Side-chain replacements in a nanobody against fructose-6-phosphate aldolase 2

The target is bacterial fructose-6-phosphate aldolase 2: MELIIDTAKLEEIEEAVKYLPIAGVTSNPSIVKAASPKDFFRHMRQVRRIIGDKRSLHIQVIALDAEGMVEEAHRILQEVDEKVYIKVPTTYEGVAAMKMLKREGIHVTATAVYDLMQAYMALAAKADYIAPYVNRIGNLGSDPNELIFQLRKMIDQDGYSTKILAASFKGVQQMRDALNEGAHALTAPVALYQQIFANPSIDKAVTDFNQDWYALYGQDKGICDL

The starting binder is a nanobody of 122 residues: QVQLVETGGGLVQPGGSLRLSCTASGFTFSEYRMYWVRQAPGKGLEWLSGIHGEDDEPSYARSVKGRFTISRDNAKNTLYLQMNSLQPDDTAVYFCVKSSGPIDGPGGYGYWGQGTQVTVSS

Predicted starting complex, target first:
């Protein structure tokens, strides 16, 4: 199970590496805009330096046609590193690009996935990750959890090595449900990971336990003070 | 030790042709993907073409598709780029590149030749 963060802000990435068990970083044009880097490639090399070589870095292409996507993928690999997962929108042109990139052994994350047959096209193209847009699918009145369940069933049934990277979250419940329906990975803003620990009952339980300890051994006495 | 030596660059008039060669040594040439990449003065790197092993279904950047042809001769450990209909915008240093992993493994940019200069000028 892989936990990934969806940000391009270096300070958020540094914090997540320090505190959270993250497996990688994803970005897209909107996330890059939010970080507002002056030099895109230098910024992405800084992201790679912070996360190291064992965590995945997913960078989205901008071109609208398959050949342009392939050209951009090569430029990203040249300027950032060869381990980058190239995020390709799952459009008609995008599936053609996935086929071309996978023929070259380039890592591919199929993104902008709203529909099960769309996901099956990315699966047949041998994408390494397929990223359903959970919250956006739900906003359209479709069931993202059913999509994830059926996609996972096809992956397991036919022995694909492709992983489901669930994306587009607005709450921790959506993240939980995606994992329970069979997603191999999810990507979310750092703030949603922090929200997992924001339940006041957690802090109250810890405080209450410590008050019982201080009543026994003295105020502010820890174990190392005994 | 991996070596890639590009030859065949030079000065050519617009509309002319050149054939670049890249002689490889120090690895099993037939087991690796090969690329041509160029860098024009003051510009970033531009991937032009890639070729796999035996299947010979090459890929091309839009800027060169229909004008350039990549090929390989595995018996001679040599990669080629036939460049036709050259224009001043094709002026660049042209690099031969070996993939980092073998054809059945991960792709990526492994070892680069020193490059050969192509200048298209009237």
């Amino acid at each position: 199970m892989e936990l990934i963060i969806d940000t391009a802000k270096l300070e958020e990435i540094e914090e997540a590496v320090k505190y959270l068990p993250i497996a990688g970083v994803t970005s897209n044009p909107s996330i890059v805009k939010a970080a507002s880097p002056k030099d895109f490639f230098r910024h992405m090399r800084q992201v790679r330096r912070i996360i190291g070589d064992k965590r995945s870095l997913h960078i989205q292409v901008i071109a609208l046609d398959a050949e342009g996507m392939v050209e951009e993928a090569h430029r990203i690999l040249q300027e950032v590193d060869e381990k980058v997962y190239i995020k390709v929108p799952t459009t008609y042109e995008g599936v053609a690009a996935m086929k071309m990139l996978k023929r070259e052994g380039i890592h591919v994350t199929a993104t902008a996935v709203y529909d099960l047959m769309q996901a099956y096209m990315a699966l047949a193209a041998k994408a390494d990750y397929i990223a359903p847009y959970v919250n956006r699918i739900g906003n359209l009145g479709s069931d993202p959890n059913e999509l994830i369940f059926q996609l996972r069933k096809m992956i397991d049934q036919d022995g694909y090595s492709t992983k489901i990277l669930a994306a587009s979250f607005k709450g921790v419940q959506q993240m939980r449900d995606a994992l329970n329906e069979g997603a191999h990975a999810l990507t979310a803003p750092v703030a949603l990971y922090q929200q997992i620990f924001a339940n006041p009952s957690i802090d109250k339980a810890v405080t209450d336990f410590n008050q019982d300890w201080y009543a026994l051994y003295g105020q502010d006495k820890g174990i190392c003070d005994l | 030790q991996v070596q890639l030596v590009e030859t065949g660059g030079g000065l050519v008039q617009p509309g002319g042709s050149l054939r670049l060669s890249c002689t490889a040594s120090g690895f099993t040439f037939s087991e690796y993907r090969m690329y041509w990449v160029r860098q024009a003065p003051g510009k970033g790197l531009e991937w032009l073409s890639g070729i796999h092993g035996e299947d010979d279904e090459p890929s091309y950047a839009r800027s060169v598709k229909g004008r350039f042809t990549i090929s390989r001769d595995n018996a001679k450990n040599t990669l080629y780029l036939q460049m036709n209909s050259l224009q001043p915008d094709d002026t660049a240093v042209y690099f031969c590149v070996k993939s980092s992993g073998p054809i059945d493994g991960p792709g990526g940019y492994g070892y680069w030749g020193q490059g050969t200069q192509v200048t298209v000028s009237s």

The site comprises an acid-rich target helix running through Glu67, Glu71, His74 and Gln78, a helix ending at Arg103 and Glu104, and the adjoining loops. The binder's framework lies along the first helix, CDR1 and CDR2 meet the end of the second, and CDR3 reaches both the first helix and the loops. Residues are numbered sequentially along each chain, without an antibody numbering scheme. All structures and binding outcomes here are computed, and none has been measured.

1. The starting design is the first reference, the best design so far against which a candidate is judged. G107K+G108K+Y109H alters CDR3, where Gly107 makes a backbone-to-backbone hydrogen bond with target Gly105 and Gly108 grazes target Glu82. Tyr109 hydrogen-bonds to target His74 and Gln78 and rests against them and Leu77. The model says these replacements greatly weaken the interface. No reliable bound arrangement emerges, and the loss cannot be assigned to any one change.

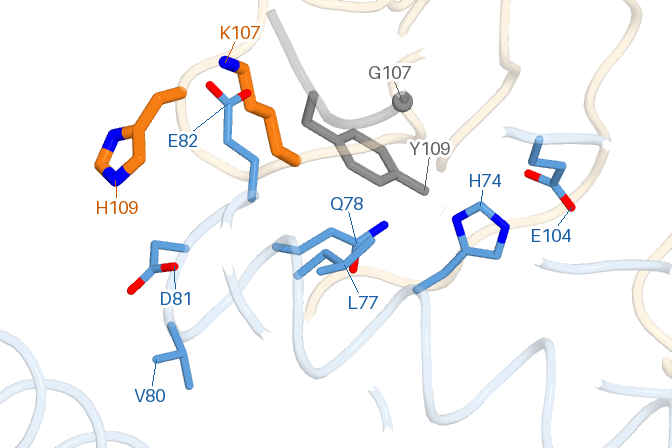
Y109H and G107K are overlaid on the reference pose near target His74, Gln78 and Glu82, with old side chains gray, new ones orange and target residues blue. Each close-up shows one of several predicted models, with close polar atoms joined by dashes; the discussion ignores those that don't recur across predictions.

2. G107L changes only the glycine that pairs with the backbone of target Gly105. If it is introduced, binding is predicted to weaken sharply. The binder can no longer be placed with confidence. A close approach of backbones probably leaves little room for leucine, or needs a conformation that glycine adopts more easily.

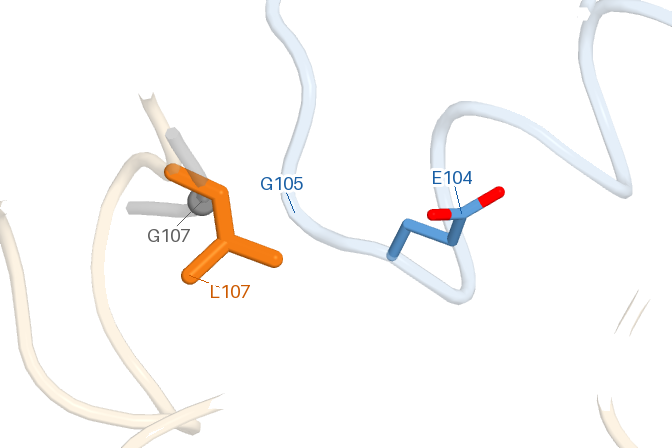
G107L is shown beside target Glu104 and Gly105.

3. G101L+G105R+G110A replaces other CDR3 glycines. Binder Gly105 brushes the target's own Gly105, while Gly101 and Gly110 make no lasting contact. Built from the reference, this candidate is predicted to be much the weaker binder. It has no dependable pose, which such sparse contacts do not explain, although one or more of these glycines may help shape the loop.

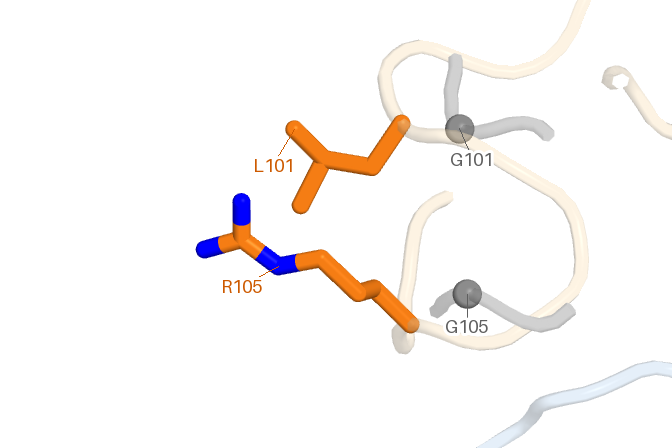
G105R and G101L are shown, with no target residue close enough to draw.

4. Y109F removes the hydroxyl from the tyrosine that lies against target His74, Leu77 and Gln78. The model indicates a far weaker interface, with no well-defined complex. Because phenylalanine keeps the ring, the likely cause is the loss of the hydroxyl's hydrogen bonding to His74 and Gln78.

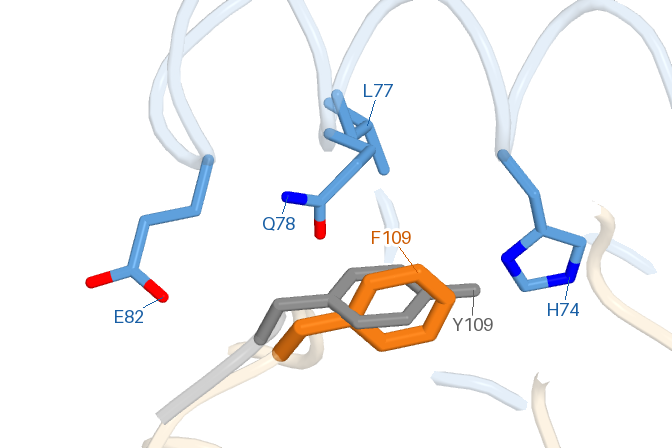
Y109F is shown with target His74, Leu77, Gln78 and Glu82.

5. S59I+G108M+Y109F combines that change with hydrophobic replacements of Ser59 and Gly108, which lightly touch target Glu104 and Glu82, respectively. With these in place, binding is expected to fall steeply. The pose is again uncertain. Y109F could account for the loss by itself, and the added nonpolar surface does not make up for it.

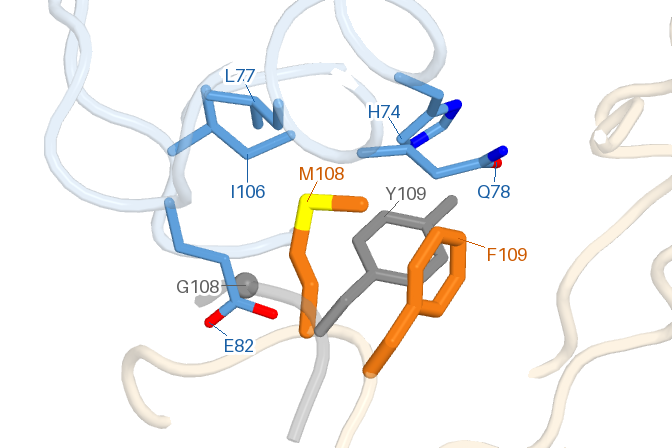
Y109F and G108M are shown among target His74, Leu77, Gln78, Glu82 and Ile106.

6. R33H shortens a CDR1 arginine that hydrogen-bonds to the backbone of target Arg103 and Glu104 and leans on Glu104. The candidate is predicted to bind more weakly than the reference, and its contacts cannot be read reliably. Carbonyls at the end of a helix are good partners for arginine, and histidine probably lacks the reach to serve them.

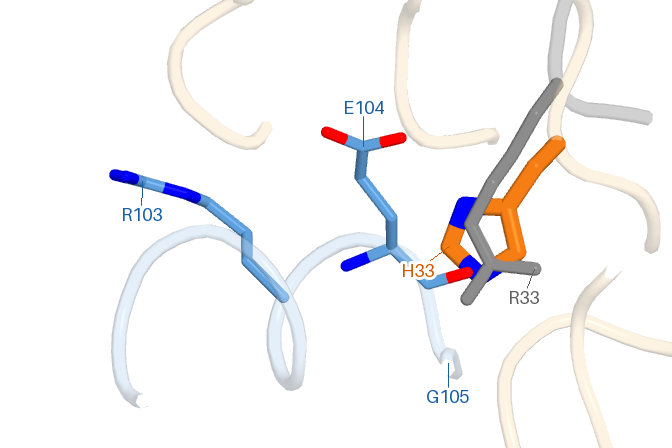
R33H is shown with target Arg103, Glu104 and Gly105.

7. G105Q puts a polar side chain on the binder glycine that skims target Gly105. According to the model, it weakens the interface. Gln105 makes the same marginal contact, and binder Pro106 now rests on target His107. These contacts do not explain the decline, which may reflect a cost in loop conformation.

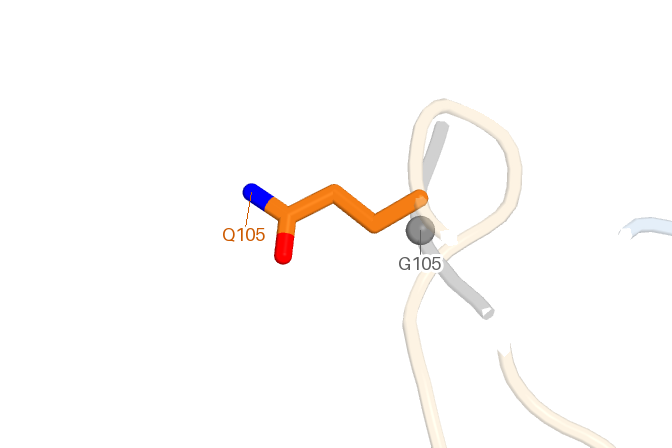
G105Q is shown, with no target residue within drawing distance.

8. H52F+S59R+G108A spans CDR2 and CDR3. His52 lies against target Arg103 and Glu104, while Ser59 and Gly108 only graze target Glu104 and Glu82. If these replacements are introduced, binding is predicted to improve, and the candidate becomes the reference. Phe52 keeps the contact with Glu104, Arg59 reaches target Met100, Ala108 meets target Ile106, and framework Trp112 settles against target Gln78. Filling loosely occupied space is a plausible reason, though no single replacement can be credited.

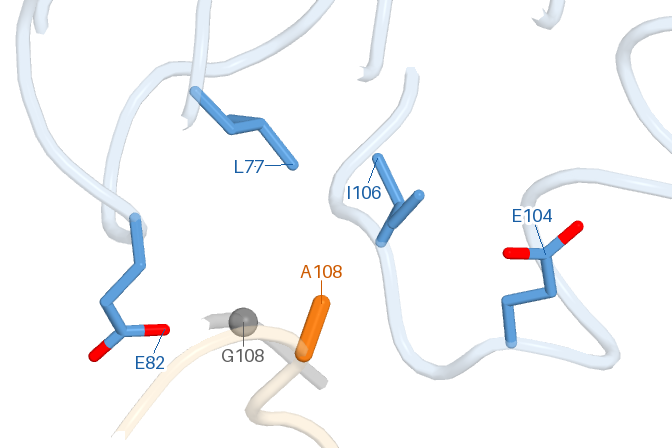
G108A is shown with target Leu77, Glu82, Glu104 and Ile106.

9. F52Y+I103L+A108G adds a hydroxyl to the ring on target Glu104, reshapes an isoleucine that scarcely reaches target Arg103, and removes the methyl group on target Ile106. Built from the new reference, this is predicted to be a far weaker binder, with no trustworthy pose. The starting design docks with Gly108, so that reversal alone seems unlikely to explain the whole loss.

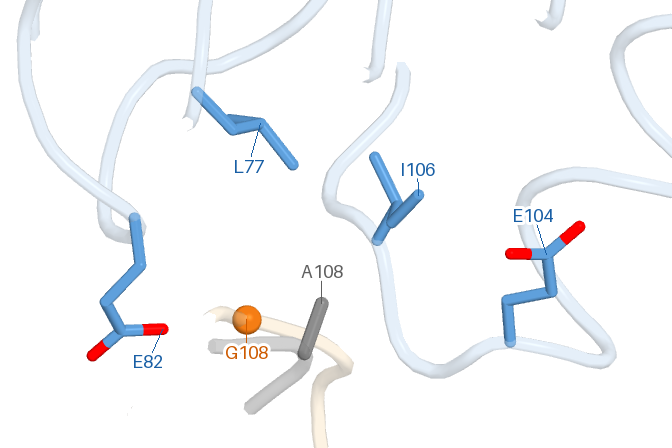
A108G is overlaid on the reference pose near target Leu77, Glu82, Glu104 and Ile106.

10. G107S places a small side chain on the glycine bonded to the backbone of target Gly105. The modelled interface weakens. The backbone bond survives and binder Pro106 meets target His107, but binder Ala108 shifts from target Ile106 to Glu82. Even serine appears to disturb the seating of the loop, although less severely than leucine.

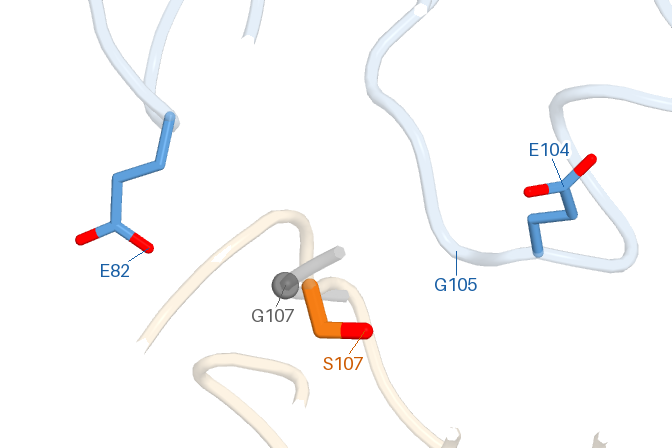
G107S is shown beside target Glu82, Glu104 and Gly105.

11. Y35I exchanges the CDR1 ring that rests on target His74 for a branched aliphatic group. If it is made, binding is expected to weaken greatly. No convincing complex is found. Isoleucine is shorter and offers neither a flat face nor a polar tip, so it probably cannot fill the tyrosine's place against the histidine.

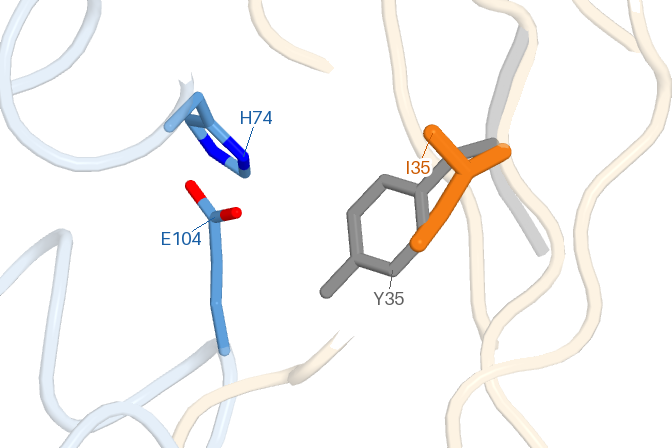
Y35I is overlaid on the reference pose with target His74 and Glu104.

12. P58T replaces a CDR2 proline that has no persistent contact with the target. The resulting candidate is predicted to be the stronger binder and becomes the reference. Thr58 makes no steady contact either, but binder Phe52 now also lies against target Arg103, and binder Glu57 regains the salt bridge to Arg103 seen in the starting design. The benefit is probably indirect, with release of proline's backbone constraint letting nearby residues fit better.

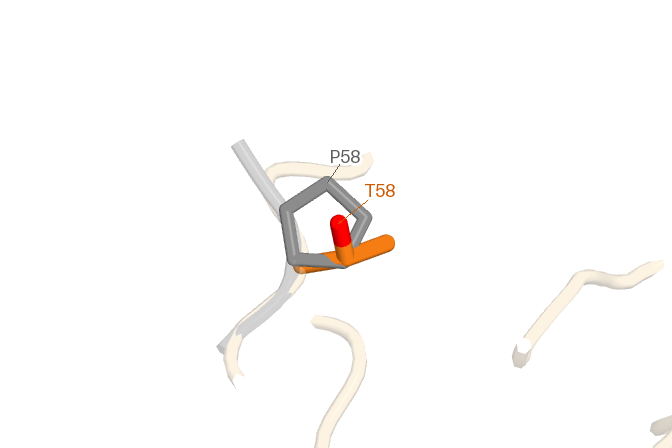
P58T is shown, with no target residue near enough to draw.

13. G53E+R59D+P106G changes Gly53, which brushes target Arg103, and Pro106, which brushes target Gly105 and His107. It also reverses the charge of Arg59, which in this reference lies on target Met100, hydrogen-bonds to its backbone and forms a salt bridge with target Glu104. The model says the interface is greatly weakened, leaving no reliable pose. Repulsion between Asp59 and Glu104 is a likely contributor, but the other replacements may share responsibility.

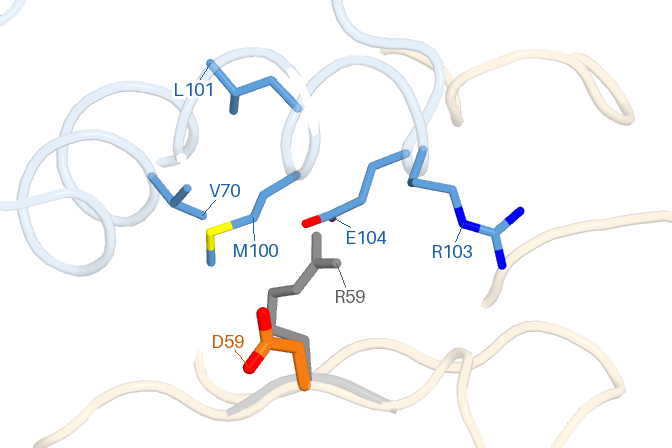
R59D is overlaid on the reference pose near target Val70, Met100, Arg103 and Glu104.

14. Y35R+F52H+P106N touches every CDR. Tyr35 rests on target His74 and now hydrogen-bonds to target Glu104, Phe52 covers target Arg103 and Glu104, and Pro106 makes only its glancing contacts. With these replacements, predicted binding weakens. Arg35 keeps the His74 contact and engages Glu104 through a salt bridge and a bond to its backbone, while Asn106 hydrogen-bonds to target Lys102 and His107 and rests on the latter. However, His52 contacts only Arg103, and binder Arg59 loses its bond to the target Met100 backbone. The new polar contacts may not repay these losses and the cost of shedding water.

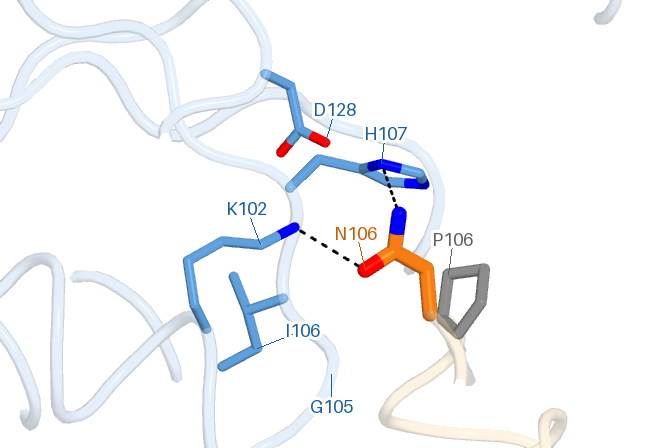
P106N is shown with target Lys102, Gly105, Ile106, His107 and Asp128.

15. F52W+S100K+G107K enlarges the ring on target Arg103 and Glu104, the serine hydrogen-bonded to target Glu82, and the glycine paired with target Gly105. This candidate is predicted to bind far more weakly than the reference, and its placement is unresolved. The earlier results at position 107 make that lysine a strong suspect, although its effect is not isolated here.

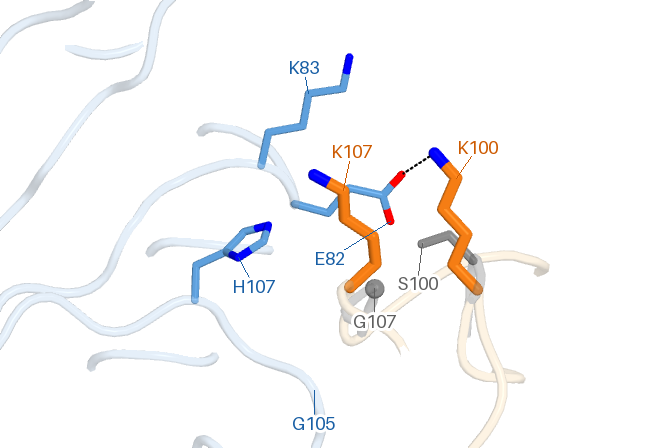
G107K and S100K are shown with target Glu82, Lys83, Gly105 and His107.

The best design overall is candidate 12, which carries H52F+P58T+S59R+G108A and is predicted to bind far better than the start, with a confidently modelled interface: QVQLVETGGGLVQPGGSLRLSCTASGFTFSEYRMYWVRQAPGKGLEWLSGIFGEDDETRYARSVKGRFTISRDNAKNTLYLQMNSLQPDDTAVYFCVKSSGPIDGPGAYGYWGQGTQVTVSS

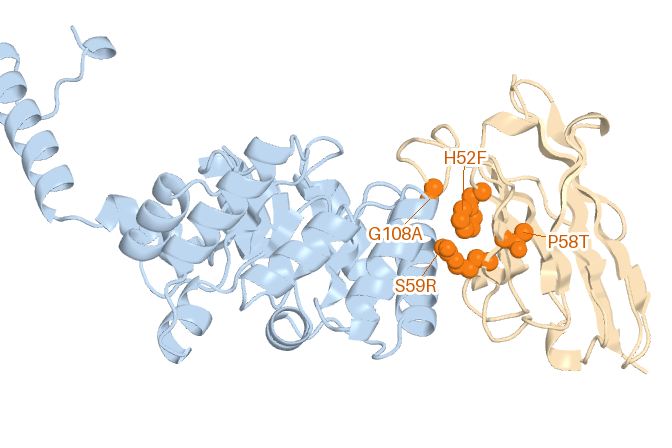
The final complex is shown with the target pale blue, the binder pale orange and the side chains of H52F+P58T+S59R+G108A as orange spheres.

Along the target's acid-rich helix, the predictions favor tyrosine at binder positions 35 and 109: both rings meet target His74, and Tyr109 needs its hydroxyl. The framework adds packing through Leu45, Trp47, Ala61 and Trp112, and salt bridges through Arg62 and Lys65, although none of these is varied. Around target Met100, Arg103 and Glu104, the favored binder has long, positive side chains at 33 and 59, phenylalanine at 52 and glutamate at 57, with threonine preferred to proline at 58. Against the target's loops it has small residues: Ser100, Ala108 and especially Gly107. The support for Phe52, Arg59 and Ala108 applies to them as a group.

The predictions disfavor adding a side chain at binder position 107, shortening Arg33 and giving up either of those tyrosines. They also suggest caution with an acid at 59 and with bulky replacements of CDR3 glycines, even those that hardly meet the target.